# A nanobody against a Kp4 domain-containing protein

A phenylalanine on one of the target's helices lay at the centre of this site, with several nanobody side chains gathered around its ring. The target was a Kp4 domain-containing protein from the fungus Purpureocillium, and the sequence used may represent just one domain. All structures and outcomes here were computed, with binding judged by a model's score for the interface and never measured.

Target sequence: MQLHYSLVAVLASLHIAVASGRKGSCDGNWTCDHAWTAGMPVLQWIRAQTFSFPKGHRFKSGEHIICRYYMWGPAGFCAFLENTKDGASGQRVLELLKAIADRGCTRCGSYPVKGEKGTPEWDGQLTVNYVHATNCEGACI

Starting nanobody: DVQLVESGGGLVQPGGSLRLSCAASESISSFFGMAWYRQGPGEQRELVAVIFSDGDTLYADSVKGRFTISRDNAKNMVYLLMSNLRPEDTAVYYCNRGRNSPWGQGTQVTVSS

Structure prediction before any mutation:
């Protein structure tokens, strides 16, 4: 199966086609196509930085979590939560970043904070994307 | 703060192997993970490998397939097994848990014929 819906959903239309069980996206700014740093794609570098999180720390929606300068800054790539009232723990952030990677994303992407049943617009998501001002380099704690 | 001591470096021929060790002063099971870095002559320190508390690992592309990071929580040790070493792997190797933790002295690895 898996076909006549995929094309249909993409036809903007989303009036058809359903992919069940999986959420998230690898979409991002065009700069994501060139996002390598420290010998790895930027998503992997960002995932690597999570090893330094305090286990009890929570991140709020809109807060930059981990950032890496693009060229000389101040713009670059950050992980951040959006559209969530409750934020997320450092452990949940690590899990969500892994979920983006498990979809096959290597640079930028997003995944709903509430997983398979969540809706990014209402329940929030973790996003890795280009931002115009990182305001930190590495873990933003 | 946790103290980390690197060891196991040495002089080795290209194609050879070494196992680096990182001894921690506190239980490493309380960290999200541990990382190995390296710094070659005149270069900036670069991330080499990470092991997370759940056992997942990440590697720089330059070492993927040749290096293996592992941990022994009972001994508070993290290891870096380096195989098929190349001259460009020559560097001082450091382990660290991040969050502005102090760097140790590192352990020198020199790969030359």
């Amino acid at each position: 199966m898996q076909l006549h819906y995929s094309l249909v959903a993409v036809l903007a239309s989303l009036h058809i086609a359903v992919a069940s069980g999986r959420k998230g996206s690898c979409d991002g700014n065009w700069t994501c196509d060139h996002a390598w740093t420290a010998g790895m794609p930027v998503l992997q570098w960002i995932r690597a930085q999570t090893f330094s999180f305090p286990k009890g720390h929570r991140f709020k929606s809109g807060e930059h979590i981990i950032c890496r300068y693009y060229m000389w800054g101040p713009a670059g790539f950050c992980a951040f939560l959006e559209n969530t009232k409750d934020g997320a723990s450092g452990q949940r952030v690590l899990e969500l970043l892994k979920a983006i990677a498990d979809r096959g994303c290597t640079r930028c992407g997003s995944y709903p904070v509430k997983g398979e049943k969540g809706t990014p617009e209402w329940d929030g998501q973790l996003t890795v994307n280009y931002v115009h001002a990182t305001n930190c380099e590495g873990a933003c704690i | 703060d946790v103290q980390l001591v690197e060891s196991g470096g040495g002089l080795v021929q290209p194609g050879g192997s070494l196992r680096l060790s990182c001894a921690a002063s506190e239980s490493i099971s309380s960290f999200f993970g541990m990382a190995w870095y390296r710094q070659g002559p005149g270069e900036q320190r670069e991330l080499v490998a990470v092991i997370f508390s759940d056992g997942d690992t990440l590697y720089a592309d330059s070492v993927k397939g040749r290096f293996t990071i592992s941990r022994d929580n009972a001994k508070n040790m993290v290891y870096l097994l380096m195989s098929n070493l190349r001259p460009e792997d020559t560097a001082v190797y450091y382990c660290n848990r991040g969050r502005n933790s102090p760097w140790g002295q590192g352990t020198q690895v020199t790969v030359s014929s």

Numbering runs sequentially along each chain, without an antibody numbering scheme. Every mutation was made in the binder, and each step was built on and compared with the best design so far.

## The rim and the pocket around the target's Phe51

The first step changed leucine 58 to isoleucine and arginine 99 to valine, and predicted affinity was much higher. In CDR2, Leu58 had rested against the target's Gln44, Arg47 and Ala48, and isoleucine kept the latter two. In CDR3, Arg99 had met the target's Ser52 and Pro54, while valine met only Ser52. These reduced contacts did not explain the gain, and neither mutation could be credited alone. Both were carried forward.

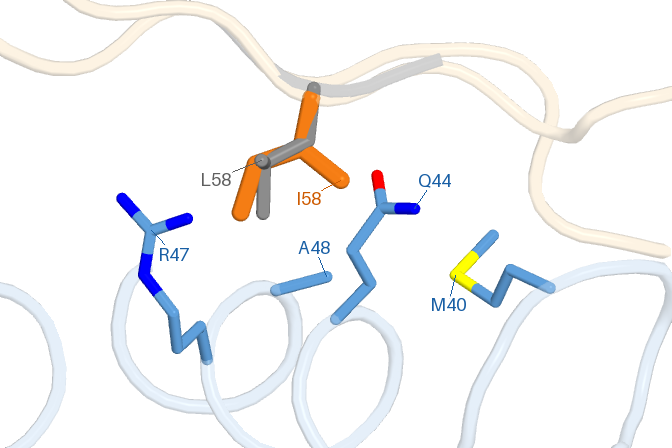
Leucine 58 to isoleucine beside the target's Gln44, Arg47 and Ala48, with the old side chain gray, the new one orange and target residues blue. Only one of the repeated predictions is pictured each time, with dashes for its possible hydrogen bonds; the text follows the consensus of the predictions, so the two can differ.

Changing glycine 33 to leucine and glycine 98 to lysine was expected to hurt greatly. Both glycines had grazed the target's Phe51, and Gly98 also Ser52. The model could not place the variant with confidence, perhaps because one or both new side chains lacked room.

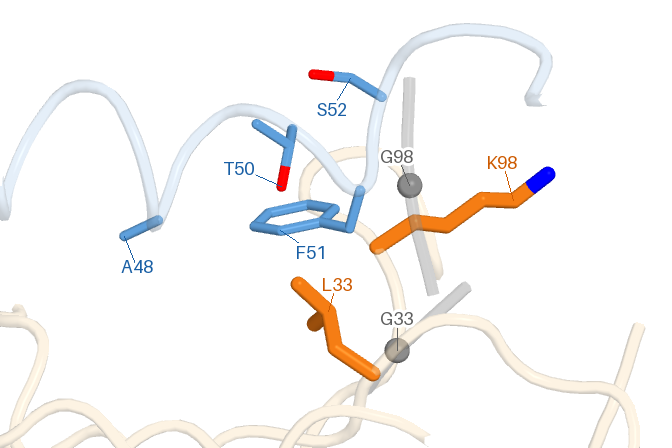
Glycine 33 to leucine and glycine 98 to lysine near the target's Phe51 and Ser52.

Phenylalanine 52 to tryptophan, together with arginine 97 to aspartate, was far inferior by the score. The binder's Phe52 had lain against the target's Phe51 and Leu94, while Arg97 had only brushed Phe51 and Ser52. No reliable complex emerged, so the larger ring and the reversed charge both remained possible causes.

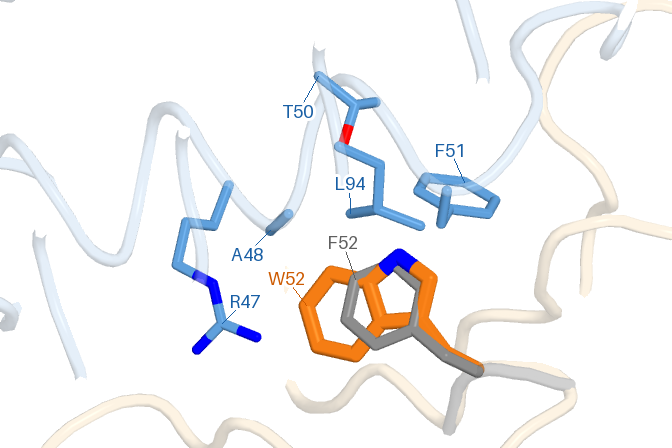
Phenylalanine 52 to tryptophan by the target's Phe51 and Leu94.

With phenylalanine 32 changed to asparagine, predicted affinity was essentially unchanged. This CDR1 ring had touched the target's Phe51 and Phe53. Asparagine touched Phe51 and Lys55 and hydrogen-bonded to the backbone of Thr50 and Phe53, while the binder's Phe52 gained the target's Ala48. The polar bonds may have offset the loss of the ring, but the mutation was not kept.

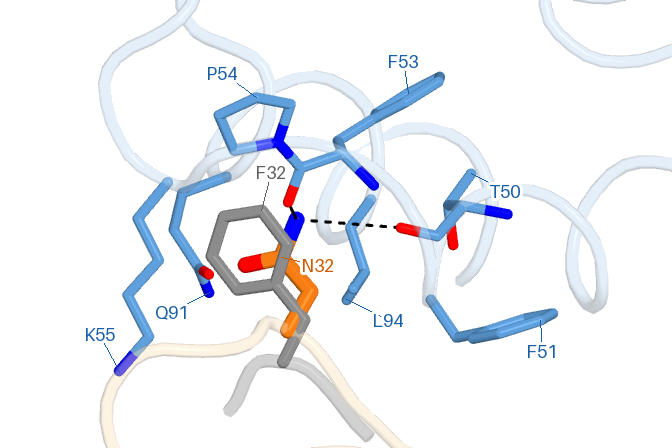
Phenylalanine 32 to asparagine among the target's Thr50, Phe51, Phe53 and Lys55.

Valine 50 to tryptophan and valine 99 to tyrosine gave much lower predicted affinity. Val50 had fitted against the target's Ala48 and Phe51, and Val99 against Ser52. With both enlarged, the binding position was uncertain, which suggested crowding at one or both sites.

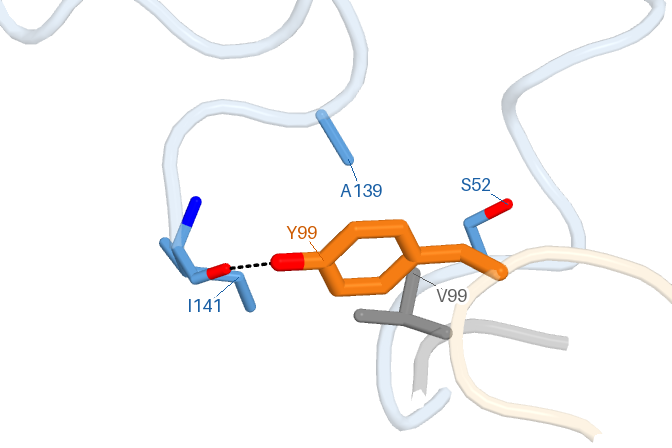
Valine 99 to tyrosine with the target's Ser52, Ala139 and Ile141.

## The target helix from Gln44 to Ser52

The pairing of alanine 35 to lysine and aspartate 56 to glycine was expected to hurt severely. Ala35 had touched the target's Phe51, and Asp56 had formed a salt bridge with its Arg47. The variant had no dependable placement. Either burying a long, charged side chain or removing the bridge could have been responsible.

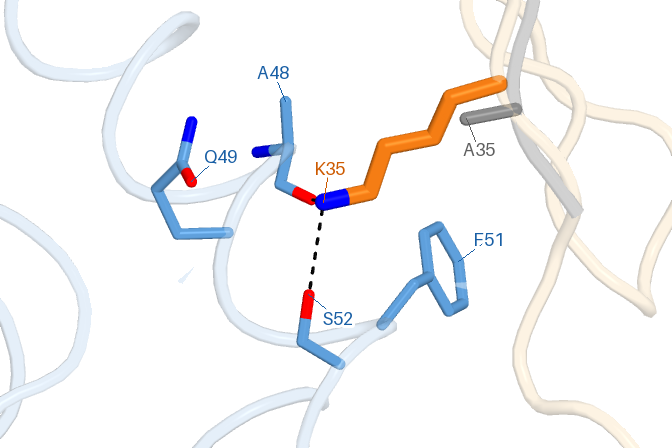
Alanine 35 to lysine near the target's Ala48 and Phe51.

By the score, isoleucine 58 to serine with arginine 97 to isoleucine was markedly inferior. Ile58 had covered the target's Arg47 and Ala48, a surface that small, polar serine would probably cover poorly. However, Arg97 had been at the edge of the target's Phe51 and Ser52 and might also have mattered. The predicted complex was too uncertain to tell.

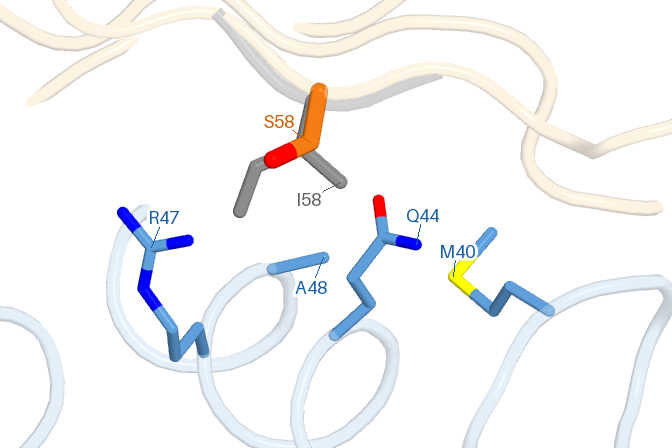
Isoleucine 58 to serine, laid onto the earlier design's pose, beside the target's Gln44, Arg47 and Ala48.

Predicted affinity was far lower after the single mutation of phenylalanine 52 to arginine. The ring had sat against the target's Phe51 and Leu94, and without it the model found no convincing arrangement. A positive charge was probably ill suited to this hydrophobic patch, especially with the target's Arg47 nearby.

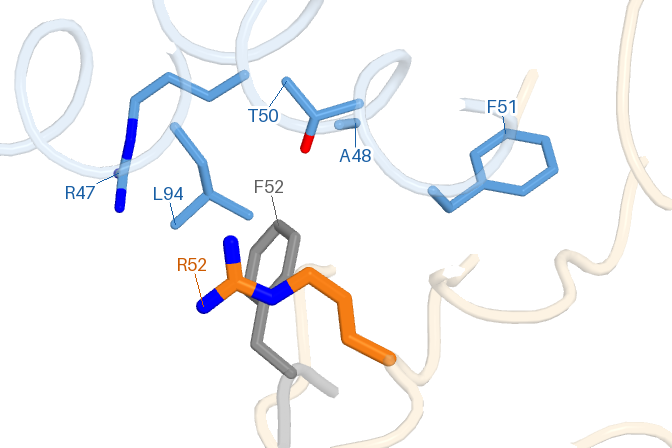
Phenylalanine 52 to arginine near the target's Arg47, Phe51 and Leu94.

Valine 50 to glutamine plus asparagine 96 to aspartate was expected to hurt a great deal. Val50 had offered a nonpolar surface to the target's Ala48 and Phe51, and Asn96 had lightly touched Phe51. The variant could not be reliably positioned, possibly because extra polarity or charge was costly beside that ring.

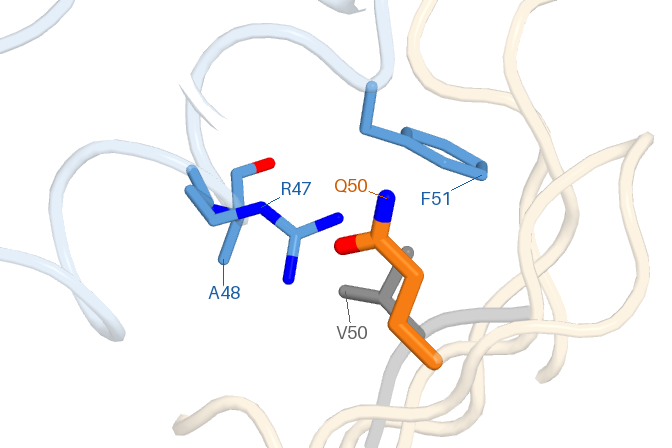
Valine 50 to glutamine by the target's Ala48 and Phe51.

## Around the target's Lys55, Phe51 and Ser52

Serine 30 to aspartate was expected to make no real difference. Both residues made only glancing contact with the target's Lys55, and the added negative charge formed no salt bridge. Serine was retained.

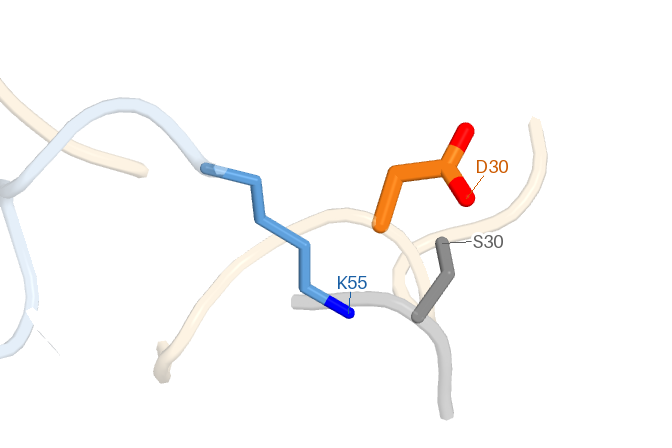
Serine 30 to aspartate near the target's Lys55.

Alanine 35 to phenylalanine, made alone, was far inferior by the score. Alanine's methyl group had touched the target's Phe51, whereas the larger ring left no trustworthy complex. Since phenylalanine is also hydrophobic, size was the likely problem, a reading consistent with the earlier lysine variant.

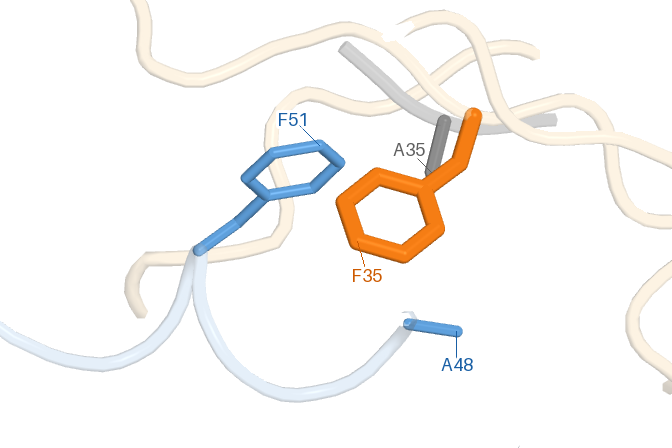
Alanine 35 to phenylalanine beside the target's Ala48 and Phe51.

Glycine 98 to aspartate was expected to help. Like glycine, aspartate only skimmed the target's Phe51 and Ser52, but the binder's neighbouring Val99 now reached Phe51. The benefit may have been indirect, since replacing a flexible glycine can reshape a loop. This also showed that position 98 could accept a side chain, although the earlier lysine pairing had fared poorly. The variant became the best design so far.

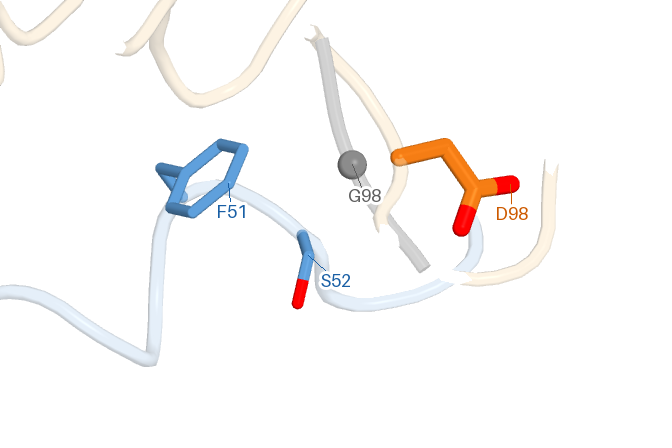
Glycine 98 to aspartate near the target's Phe51 and Ser52.

## The target's basic pair and the surface near Leu94

When phenylalanine 31 to methionine was combined with aspartate 56 to asparagine, predicted affinity was much lower. Position 31 remained in marginal contact with the target's Lys55. Asp56 had bridged to both Arg47 and Lys98 of the target, but neutral asparagine merely grazed Lys98. The binder's Phe52 gained the target's Thr50. The lost salt bridges were the likelier cause, though neither mutation was tested alone.

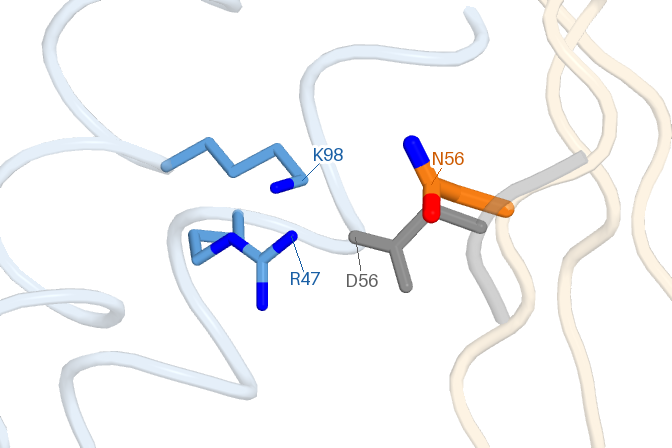
Aspartate 56 to asparagine facing the target's Arg47 and Lys98.

A design with phenylalanine 32 to aspartate and aspartate 56 to isoleucine was greatly inferior by the score. Phe32 had contacted the target's Phe51, Phe53, Gly90 and Gln91, and Asp56 had paired with its Arg47 and Lys98. The variant's placement was unresolved. Asparagine had been tolerated at position 32, so the new charge there or the missing bridges seemed more plausible causes than the loss of the ring.

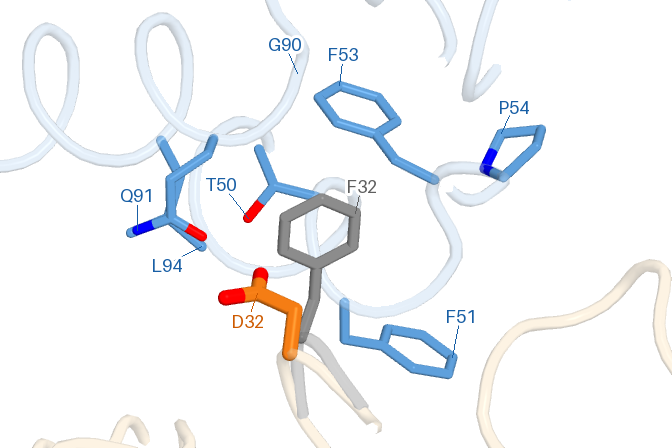
Phenylalanine 32 to aspartate, laid onto the earlier design's pose, among the target's Phe51, Phe53, Gly90 and Gln91.

Phenylalanine 32 to leucine gave higher predicted affinity. Leucine kept the ring's contacts with the target's Phe51, Phe53, Gly90 and Gln91, added Thr50, Lys55 and Leu94, and formed a backbone-to-backbone hydrogen bond with Phe53. The binder's Ser29 and Ser30 gained backbone hydrogen bonds to the target's Lys55, and its Phe31 reached Ser52. A smaller side chain seemingly let CDR1 settle closer, and unlike similarly sized asparagine, leucine remained hydrophobic. It was carried forward.

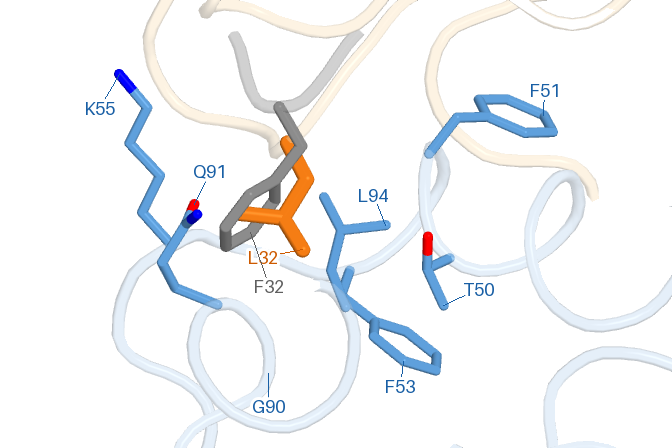
Phenylalanine 32 to leucine surrounded by the target's Thr50, Phe51, Phe53, Lys55, Gly90, Gln91 and Leu94.

Phenylalanine 52 to asparagine was expected to hurt badly. The ring had spanned the target's Thr50, Phe51 and Leu94, but asparagine reached only Leu94. The binder's Asp56 gained a contact with the target's Lys98, yet Ser30 lost its bond to Lys55, and Phe31 lost Ser52 and Phe53. The ring therefore appeared to help position CDR1 as well as cover its own patch.

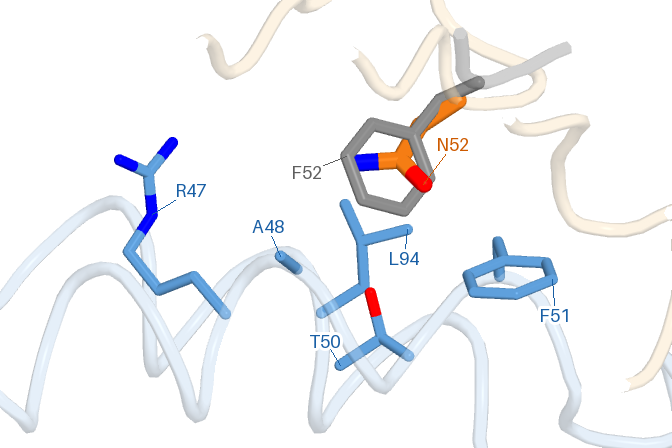
Phenylalanine 52 to asparagine by the target's Thr50, Phe51 and Leu94.

## The whole interface

The best design overall carried leucine 58 to isoleucine, arginine 99 to valine, glycine 98 to aspartate and phenylalanine 32 to leucine. It was far superior to the start by the score, and its interface was predicted with confidence.

Final nanobody: DVQLVESGGGLVQPGGSLRLSCAASESISSFLGMAWYRQGPGEQRELVAVIFSDGDTIYADSVKGRFTISRDNAKNMVYLLMSNLRPEDTAVYYCNRDVNSPWGQGTQVTVSS

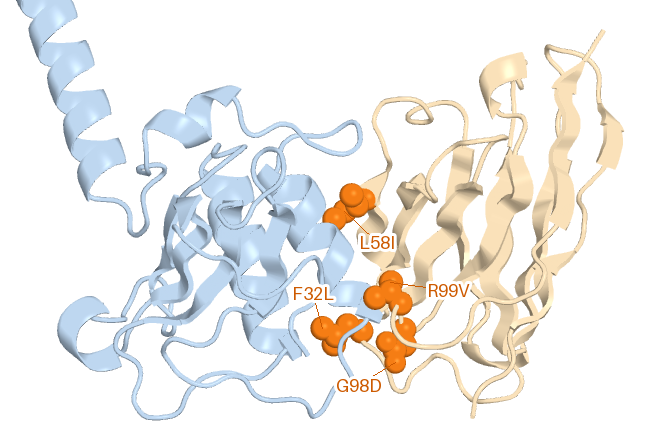
The final complex, with the target pale blue, the binder pale orange and side chains that differ from the start as orange spheres.

The predictions favored a close-fitting, largely hydrophobic cradle for the target's Phe51, formed by the binder's Leu32, Ala35, Tyr37, Val50, Phe52 and Val99. Position 35 seemed to need a small side chain and position 52 a phenylalanine. Leucine did best at position 32, where CDR1 also made backbone hydrogen bonds to the target's Phe51, Phe53 and Lys55.

Around that core, the predictions favored Asp56 facing the target's Arg47 and Lys98, branched Ile58 along its helix, and Asp98 in CDR3. The evidence for positions 33, 50, 56, 58, 97 and 99 came only from paired mutations and was less certain. The changes to avoid were bulk at position 35, a polar or positive side chain at 52, and probably a large or polar residue at 50 or loss of the negative charge at 56.